# Designing a nanobody against a bacterial MmcQ/YjbR protein

The target is a bacterial DNA-binding protein of the MmcQ/YjbR family: MAKAKRHTPRKTKAKRGVNYARVQEIARELPGVEDSTSYGTPALKVRGTLLARLKEDGETLVLKTTFTDRELLLGAAPDVFYLTDHYLKYPWILVRLPQIDESFLRELMAEAWQLSAPASLVKEREKG

The starting nanobody, numbered sequentially like the target, is: QVQLVESGGGLVQAGDSLRLSCAASGLNFGSIVMGWFRQAPGREREFVASIGFSGDTYYGTDSVKGRFAISRDNAKNTMYLQMNSLKPEDTAVYYCAARTLDRSAKKIIYWGQGTQVTVSS

The two are predicted to dock like this:
């Protein structure tokens, strides 16, 4: 089991990966997020707006992003992030859940929430 | 303090080559991804290429791929863009960008001030 701690040098392979149940737990910490479906698979929405969906393989999360961040991330970690032609013109990125660190996923989910949530809800969270 | 400093721009003729540099400082190097964007007058900023710490690359369009090559010197925290067979359509301000993966960073994406590339026919 990976132990939580700062300053630990990377001498052994750290545990990676989350499953969709853990994705859902992380998402429920974000205001207004609900479980739903999209294209026949599990999805997450904030006030009706799609934030993420699970692909049919059960291991890939389609996650809302910006084009700028997506293009940088695709260069960063192609073992974690990828894109298909279907999504090329839409601001989404594909995340291989078994390969991503949970703390990084949490950050990306918060960014996806900020992009998807109504402005009033985003303002409420910025105050609190 | 994060800083990204571009250099290597200038005025060249069509068919010439240029090499742009971007020196990064103030970030945890193992958690930084770098890329080049460009903006021509009156147009939106467009993605050119990105490179990860391990050297994985991603290119924006077919016309850039094959003429431009992104690379990174991790020892110097410097990214490069080798631009060959330059065309007037490549005229733009070229911006360095860095995405940190460090959760403690105040910003997610940092930008340089840009370096002008002008290609005359």
């Amino acid at each position: 089991m990976a132990k939580a701690k700062r300053h630990t040098p990377r001498k052994t392979k750290a545990k990676r990966g989350v499953n969709y149940a853990r994705v859902q737990e992380i998402a429920r910490e974000l205001p207004g997020v609900e479980d739903s479906t999209s294209y026949g698979t599990p999805a997450l929405k904030v006030r009706g707006t799609l934030l993420a969906r699970l692909k049919e393989d059960g291991e890939t999360l389609v996650l809302k992003t910006t084009f700028t961040d997506r293009e940088l991330l695709l260069g960063a970690a192609p073992d974690v992030f990828y894109l298909t032609d279907h999504y090329l013109k839409y601001p989404w990125i594909l995340v291989r859940l078994p390969q991503i660190d949970e703390s990084f996923l949490r950050e990306l989910m918060a960014e996806a929430w900020q992009l998807s949530a109504p402005a009033s809800l985003v303002k409420e969270r910025e105050k609190g | 303090q994060v800083q990204l400093v571009e250099s290597g721009g200038g005025l060249v003729q069509a068919g010439d080559s240029l090499r742009l540099s971007c020196a990064a400082s103030g970030l945890n190097f193992g958690s930084i991804v770098m890329g080049w964007f460009r903006q021509a007058p009156g147009r939106e900023r467009e993605f050119v290429a990105s490179i990860g710490f391990s050297g994985d690359t991603y290119y924006g369009t077919d016309s850039v791929k094959g003429r431009f090559a992104i690379s990174r010197d991790n020892a110097k925290n410097t990214m490069y863009l080798q631009m060959n067979s330059l065309k007037p359509e490549d005229t733009a301000v070229y911006y360095c960008a860095a995405r940190t993966l460090d959760r403690s960073a105040k910003k997610i994406i940092y930008w340089g001030q840009g370096t002008q590339v002008t290609v005359s026919s």

Every verdict on binding here rests on scoring the interface of a predicted structure, so structures and outcomes alike are computed rather than measured.

## The CDR3 side and the edge of CDR2

What does I108P, in CDR3, do to the starting design? Predicted binding is reduced, and the starting design remains the current lead. Binder I108 rests against target E111, which proline only grazes. Binder R99 gains a salt bridge to target E107 but loses contact with target L72, suggesting that proline's constrained backbone repositions other parts of the loop.

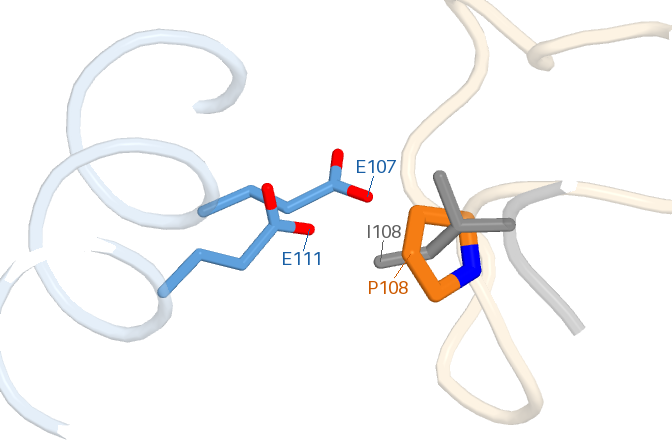
I108P is shown with the old side chain in gray, the new one in orange, and target E107 and E111 in blue. Only one of the repeated predictions is pictured each time, with dashes for its possible hydrogen bonds; some don't hold up in repeat predictions, and the text doesn't count them.

How about D56P/L101F, with one edit in CDR2 and one in CDR3? Predicted binding is essentially unchanged, and neither edit is kept. Proline lies against target P78 as aspartate does. Phenylalanine retains leucine's contact with target F104 and also reaches L73 and A76. Either that extra hydrophobic contact adds little, or the two edits offset each other.

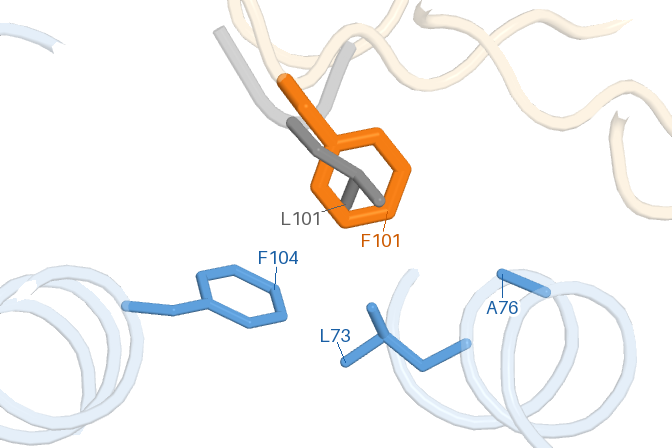
L101F is shown with target L73, A76 and F104.

## Along CDR1

What happens when V33F/G35M enlarges two CDR1 residues? The design is far inferior by the score and is set aside. In the current lead, binder V33 touches target L72 and A76, while binder G35 just brushes L72. The edited nanobody has no reliably predicted placement on the target. Crowding around target L72 is a plausible cause, though this pair cannot tell us each edit's share.

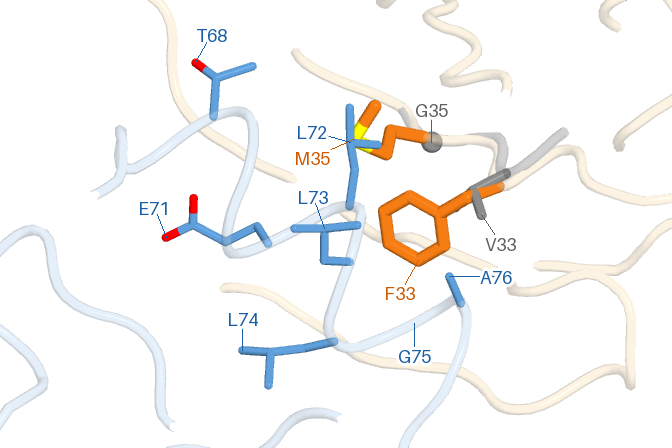
V33F/G35M is laid onto the earlier design's pose, beside target T68 and E71 through A76.

Does G30R, earlier in the same loop, make a difference? Predicted binding stays about the same, so we keep the glycine. Neither residue makes a consistent contact with the target. The site is rich in acidic residues, but a positive charge placed here appears too distant to use them.

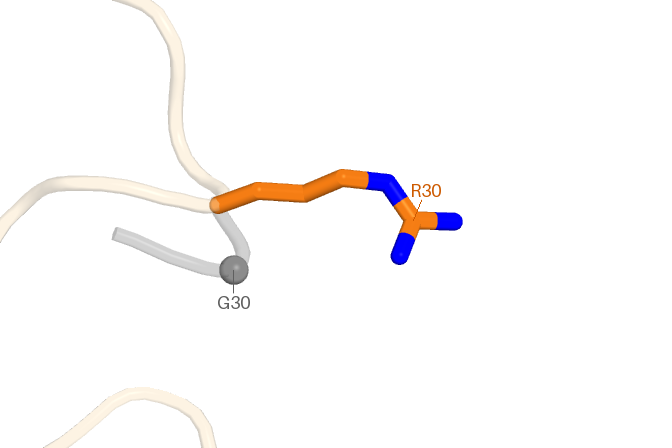
G30R is shown with no target residue near enough to draw.

## CDR2 and the target's G75 to P78 stretch

What should we expect from D56S/R103P, in CDR2 and CDR3? Predicted binding is improved, and both edits enter the current lead. Binder S56 keeps the contact with target P78 and adds hydrogen bonds to the backbone of target G75 and A76. A small hydroxyl suits the end of a helix, where exposed carbonyls can accept a hydrogen bond that a charged aspartate cannot donate.

In CDR3, proline gives up arginine's faint contacts with target S103 and E107, while binder R99 gains a salt bridge to E107. Either edit, or both, could account for the gain.

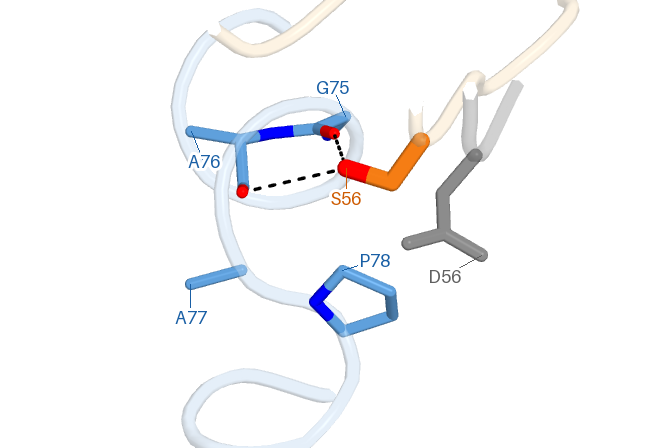
D56S is shown with target G75, A76, A77 and P78.

Where does S56W/I108L take this new sequence? It is predicted to bind much more weakly and is dropped. Tryptophan touches target K5, R6 and P78 but makes neither of serine's hydrogen bonds. Leucine preserves the CDR3 contact with target E111. Elsewhere, binder F37 loses target L72 and binder Y58 loses target E71, so the added reach seems to come at the expense of the central fit.

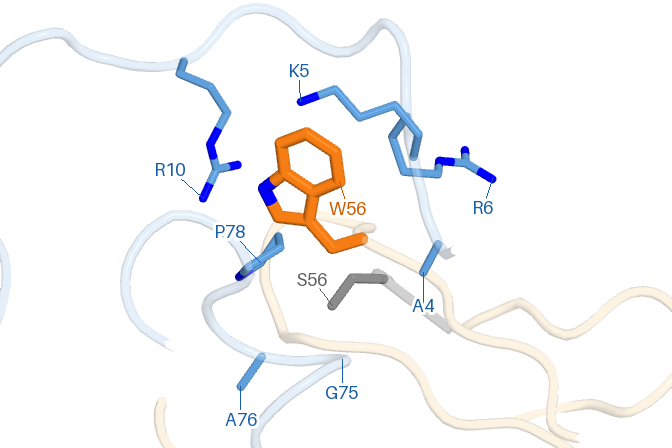
S56W is shown with target residues including K5, R6, G75, A76 and P78.

And S56V alone, a smaller step in size? Predicted binding is greatly reduced, so serine stays. Valine still meets target P78, but it has no hydroxyl to bond with the backbone of target G75 and A76. Binder Y58 again loses target E71. This single edit shows that position 56 matters in its own right, probably through both hydrogen bonding and a compact shape.

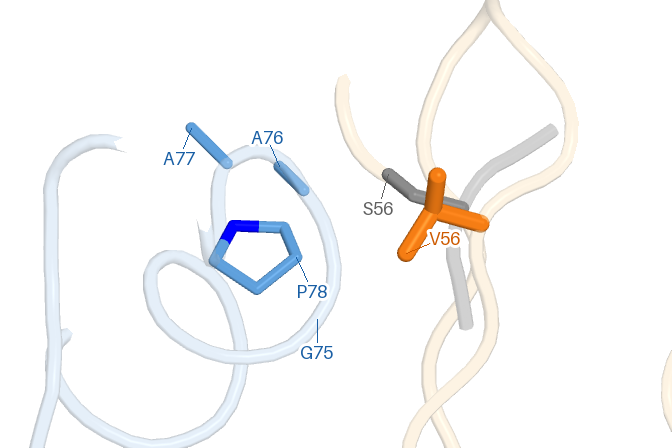
S56V is shown beside target G75 through P78.

What follows from G35I/S56Y, which changes CDR1 and CDR2 together? By the score, this design is far inferior to the current lead, and it is discarded. No dependable binding arrangement emerges, so we cannot read off new contacts. Tyrosine's hydroxyl may sit too far out to replace serine's bonds to the target backbone, and isoleucine may crowd target L72. We cannot separate these possibilities here.

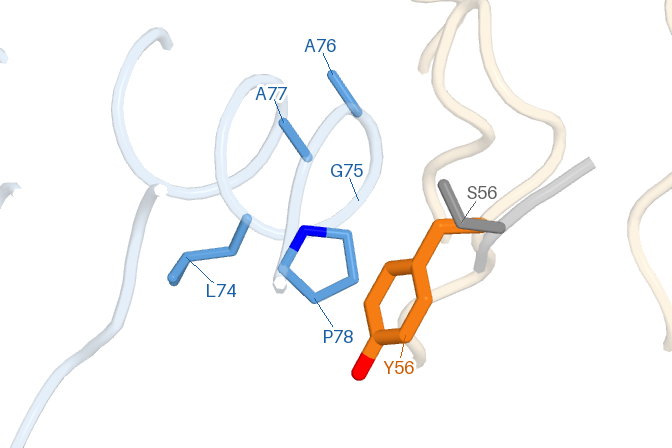
S56Y is laid onto the earlier design's pose, next to target L74 through P78.

## Across CDR2 and CDR3

How does the interface respond to G52S/T100I, in CDR2 and CDR3 respectively? Predicted binding is sharply reduced, and neither edit is retained. Binder G52 lightly touches target G75 and A76, whereas serine presses against A76. Isoleucine adds only a glancing contact with target E107, where threonine has no stable partner.

The nanobody shifts: binder Y58 gains target G75, but binder S50 loses its hydrogen bond to the target E71 backbone and its contact with L72. Binder S56 also loses its bond to target G75. Even a small side chain at 52 may push CDR2 out of position, although T100I could contribute.

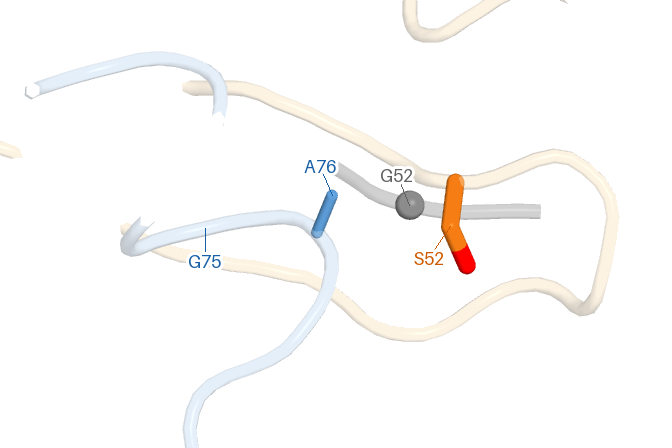
G52S is shown with target G75 and A76.

What about A105S, which adds a hydroxyl in CDR3? This design is predicted to bind more tightly and becomes the current lead. Neither alanine nor serine has a persistent contact with the target, so the contacts do not explain the gain.

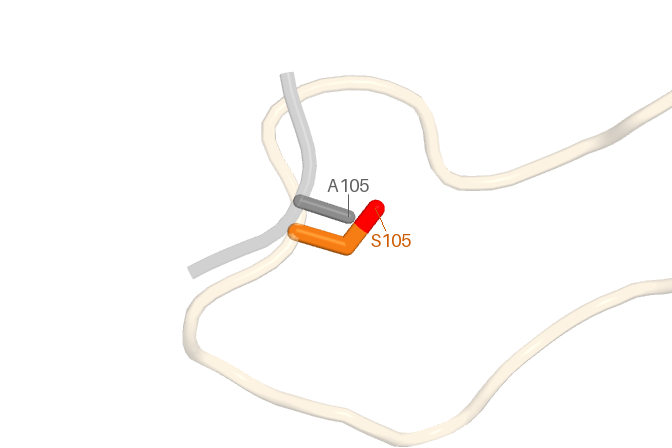
A105S is shown without target residues, as none is close enough to draw.

Suppose we make Y58M in CDR2: what then? Predicted binding is strongly reduced, and tyrosine is retained. Binder Y58 lies against target E71 and L74, while the methionine version cannot be placed on the target with confidence. A broad, rigid ring can cover both leucine and the carbon portion of glutamate, and a flexible chain probably cannot offer the same surface.

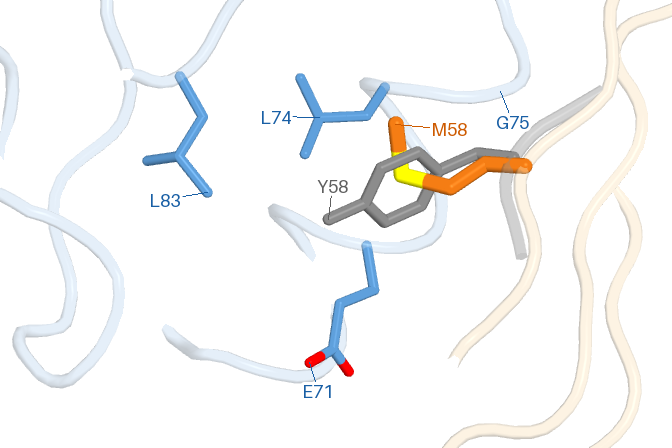
Y58M is laid onto the earlier design's pose, with target E71, L74, G75 and L83.

How does I51L/I109H, again spanning CDR2 and CDR3, compare? It is far inferior by the score, so the current lead stands. Position 51 stays marginal, with leucine skimming target A76 as well as G75. Histidine keeps isoleucine's contact with target D69 and adds a hydrogen bond to it. However, binder S56 loses target P78, and binder R99 loses target L73 and F104. The new bond apparently cannot repay the lost packing, whichever edit causes that loss.

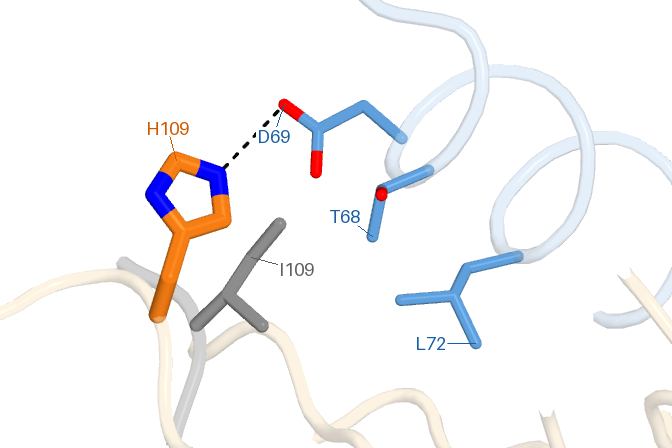
I109H is shown with target T68, D69 and L72.

## Around target L72 and its acidic neighbours

What comes of trimming a CDR1 side chain with V33A? Predicted binding is improved, and the edit joins the current lead. Alanine keeps valine's contact with target L72 and gives up A76. Further changes appear in CDR3: binder P103 now meets target F104, and binder K107 forms salt bridges with target D69 and E111. Binder I108 and I109 release target E111 and D69, respectively. The smaller residue may let the loops settle where their charges pair more effectively.

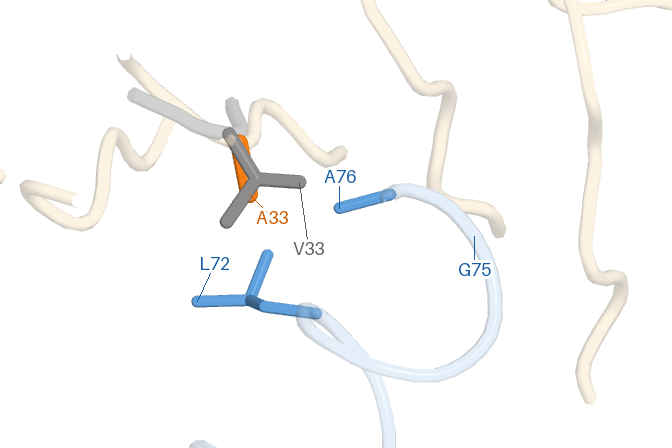
V33A is shown with target L72, G75 and A76.

What is the effect of S56G/R99M, in CDR2 and CDR3? The design is predicted to bind far more weakly and is not kept. Glycine loses serine's hydrogen bond to target G75 and its contact with P78. Methionine still touches target L72 and L73, but it lacks arginine's salt bridges to target D69 and E107 and its contact with F104.

The nanobody moves, pulling binder A33 and S50 off target L72 and breaking the S50 bond to target E71. New contacts, including a backbone hydrogen bond between binder F53 and target A76, do not compensate. Both edits remove polar anchors, so neither can take sole blame.

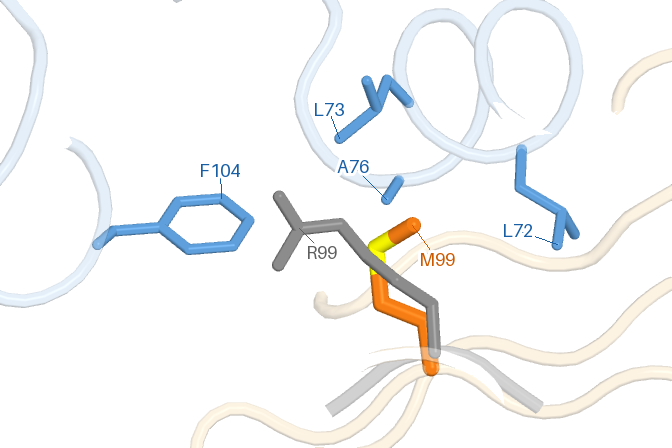
R99M is shown with the old binder laid onto the new pose, beside target L72, L73, A76 and F104.

What if Y58D/D102A adds an acidic residue to CDR2 and removes one from CDR3? Predicted binding is greatly reduced, and both edits are dropped. Aspartate replaces tyrosine's packing against target E71 and L74 with a negative charge close to E71. Binder position 102 hardly reaches target E107 in either form.

Binder G52 loses its backbone hydrogen bond with target G75, and binder R99 leaves target L72 and F104, although a few contacts appear, including an R99 salt bridge to target E111. Loss of the ring would fit both this result and Y58M, with repulsion a likely extra cost here.

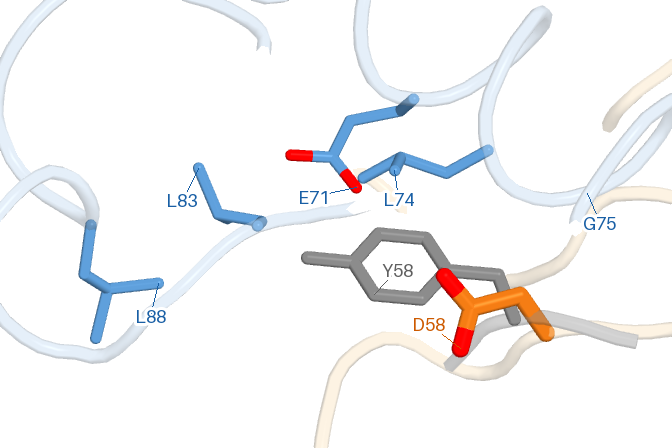
Y58D is shown with target E71, L74, G75, L83 and L88.

How does G35R fare as a lone edit in CDR1? It is far inferior by the score, leaving the current lead in place. Glycine makes only slight contact with target L72, and with arginine the prediction finds no trustworthy placement. Methionine and isoleucine at this position accompany the same result in paired edits, which points to lack of room more than to charge.

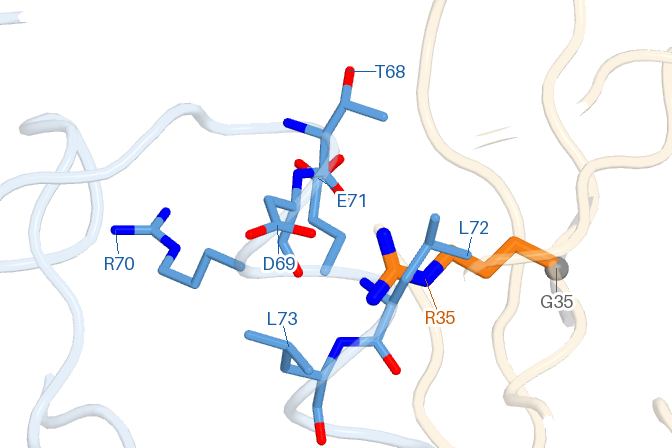
G35R is laid onto the earlier design's pose, against target T68 through L73.

## The whole interface

The best design overall carries V33A/D56S/R103P/A105S. It is predicted to bind much more tightly than the starting nanobody, and its interface is modelled with confidence.

Its sequence is: QVQLVESGGGLVQAGDSLRLSCAASGLNFGSIAMGWFRQAPGREREFVASIGFSGSTYYGTDSVKGRFAISRDNAKNTMYLQMNSLKPEDTAVYYCAARTLDPSSKKIIYWGQGTQVTVSS

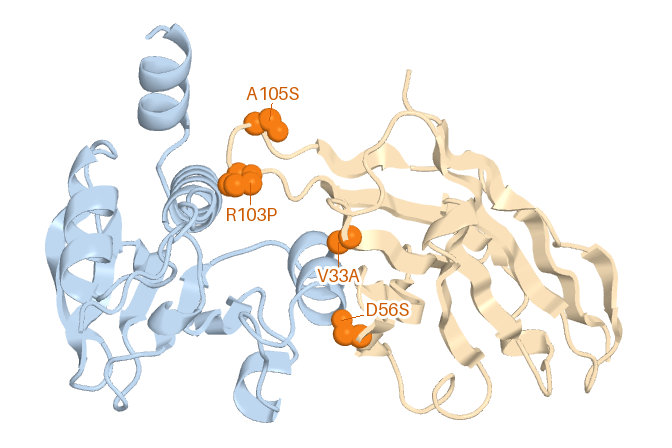
The final complex is shown with the target in pale blue, the binder in pale orange, and the side chains that differ from the start as orange spheres.

So what does this target want from a binder? The predictions favor a close fit around the target helix from T68 to A76. Binder A33, F37, S50, R99 and I109 surround target L72, while the framework aromatics F47 and W111 cover target E71 and T68. Small residues are preferred near this centre: alanine at binder position 33 and glycine at 35.

In CDR2, the predictions favor hydrogen bonds to the target backbone, from binder S50 to E71 and from binder G52 and S56 to G75. That suggests keeping glycine at 52, a small hydroxyl at 56, and tyrosine's ring at 58 against target E71 and L74.

In CDR3, they favor positive charges that reach the acidic patch, with binder R99 pairing with target D69 and E107, and binder K107 with target D69 and E111. Binder P103 rests against target S103 and F104, while serine at binder position 105 is preferred without an evident contact.

The predictions argue against bulk at binder position 35, valine or large aromatics at 56, replacing the ring at 58, and proline at 108. Paired edits also caution against an acid beside target E71 and against removing the charge of binder R99. Added contacts bring no predicted benefit in the designs that loosen the hold of CDR2 on the target backbone.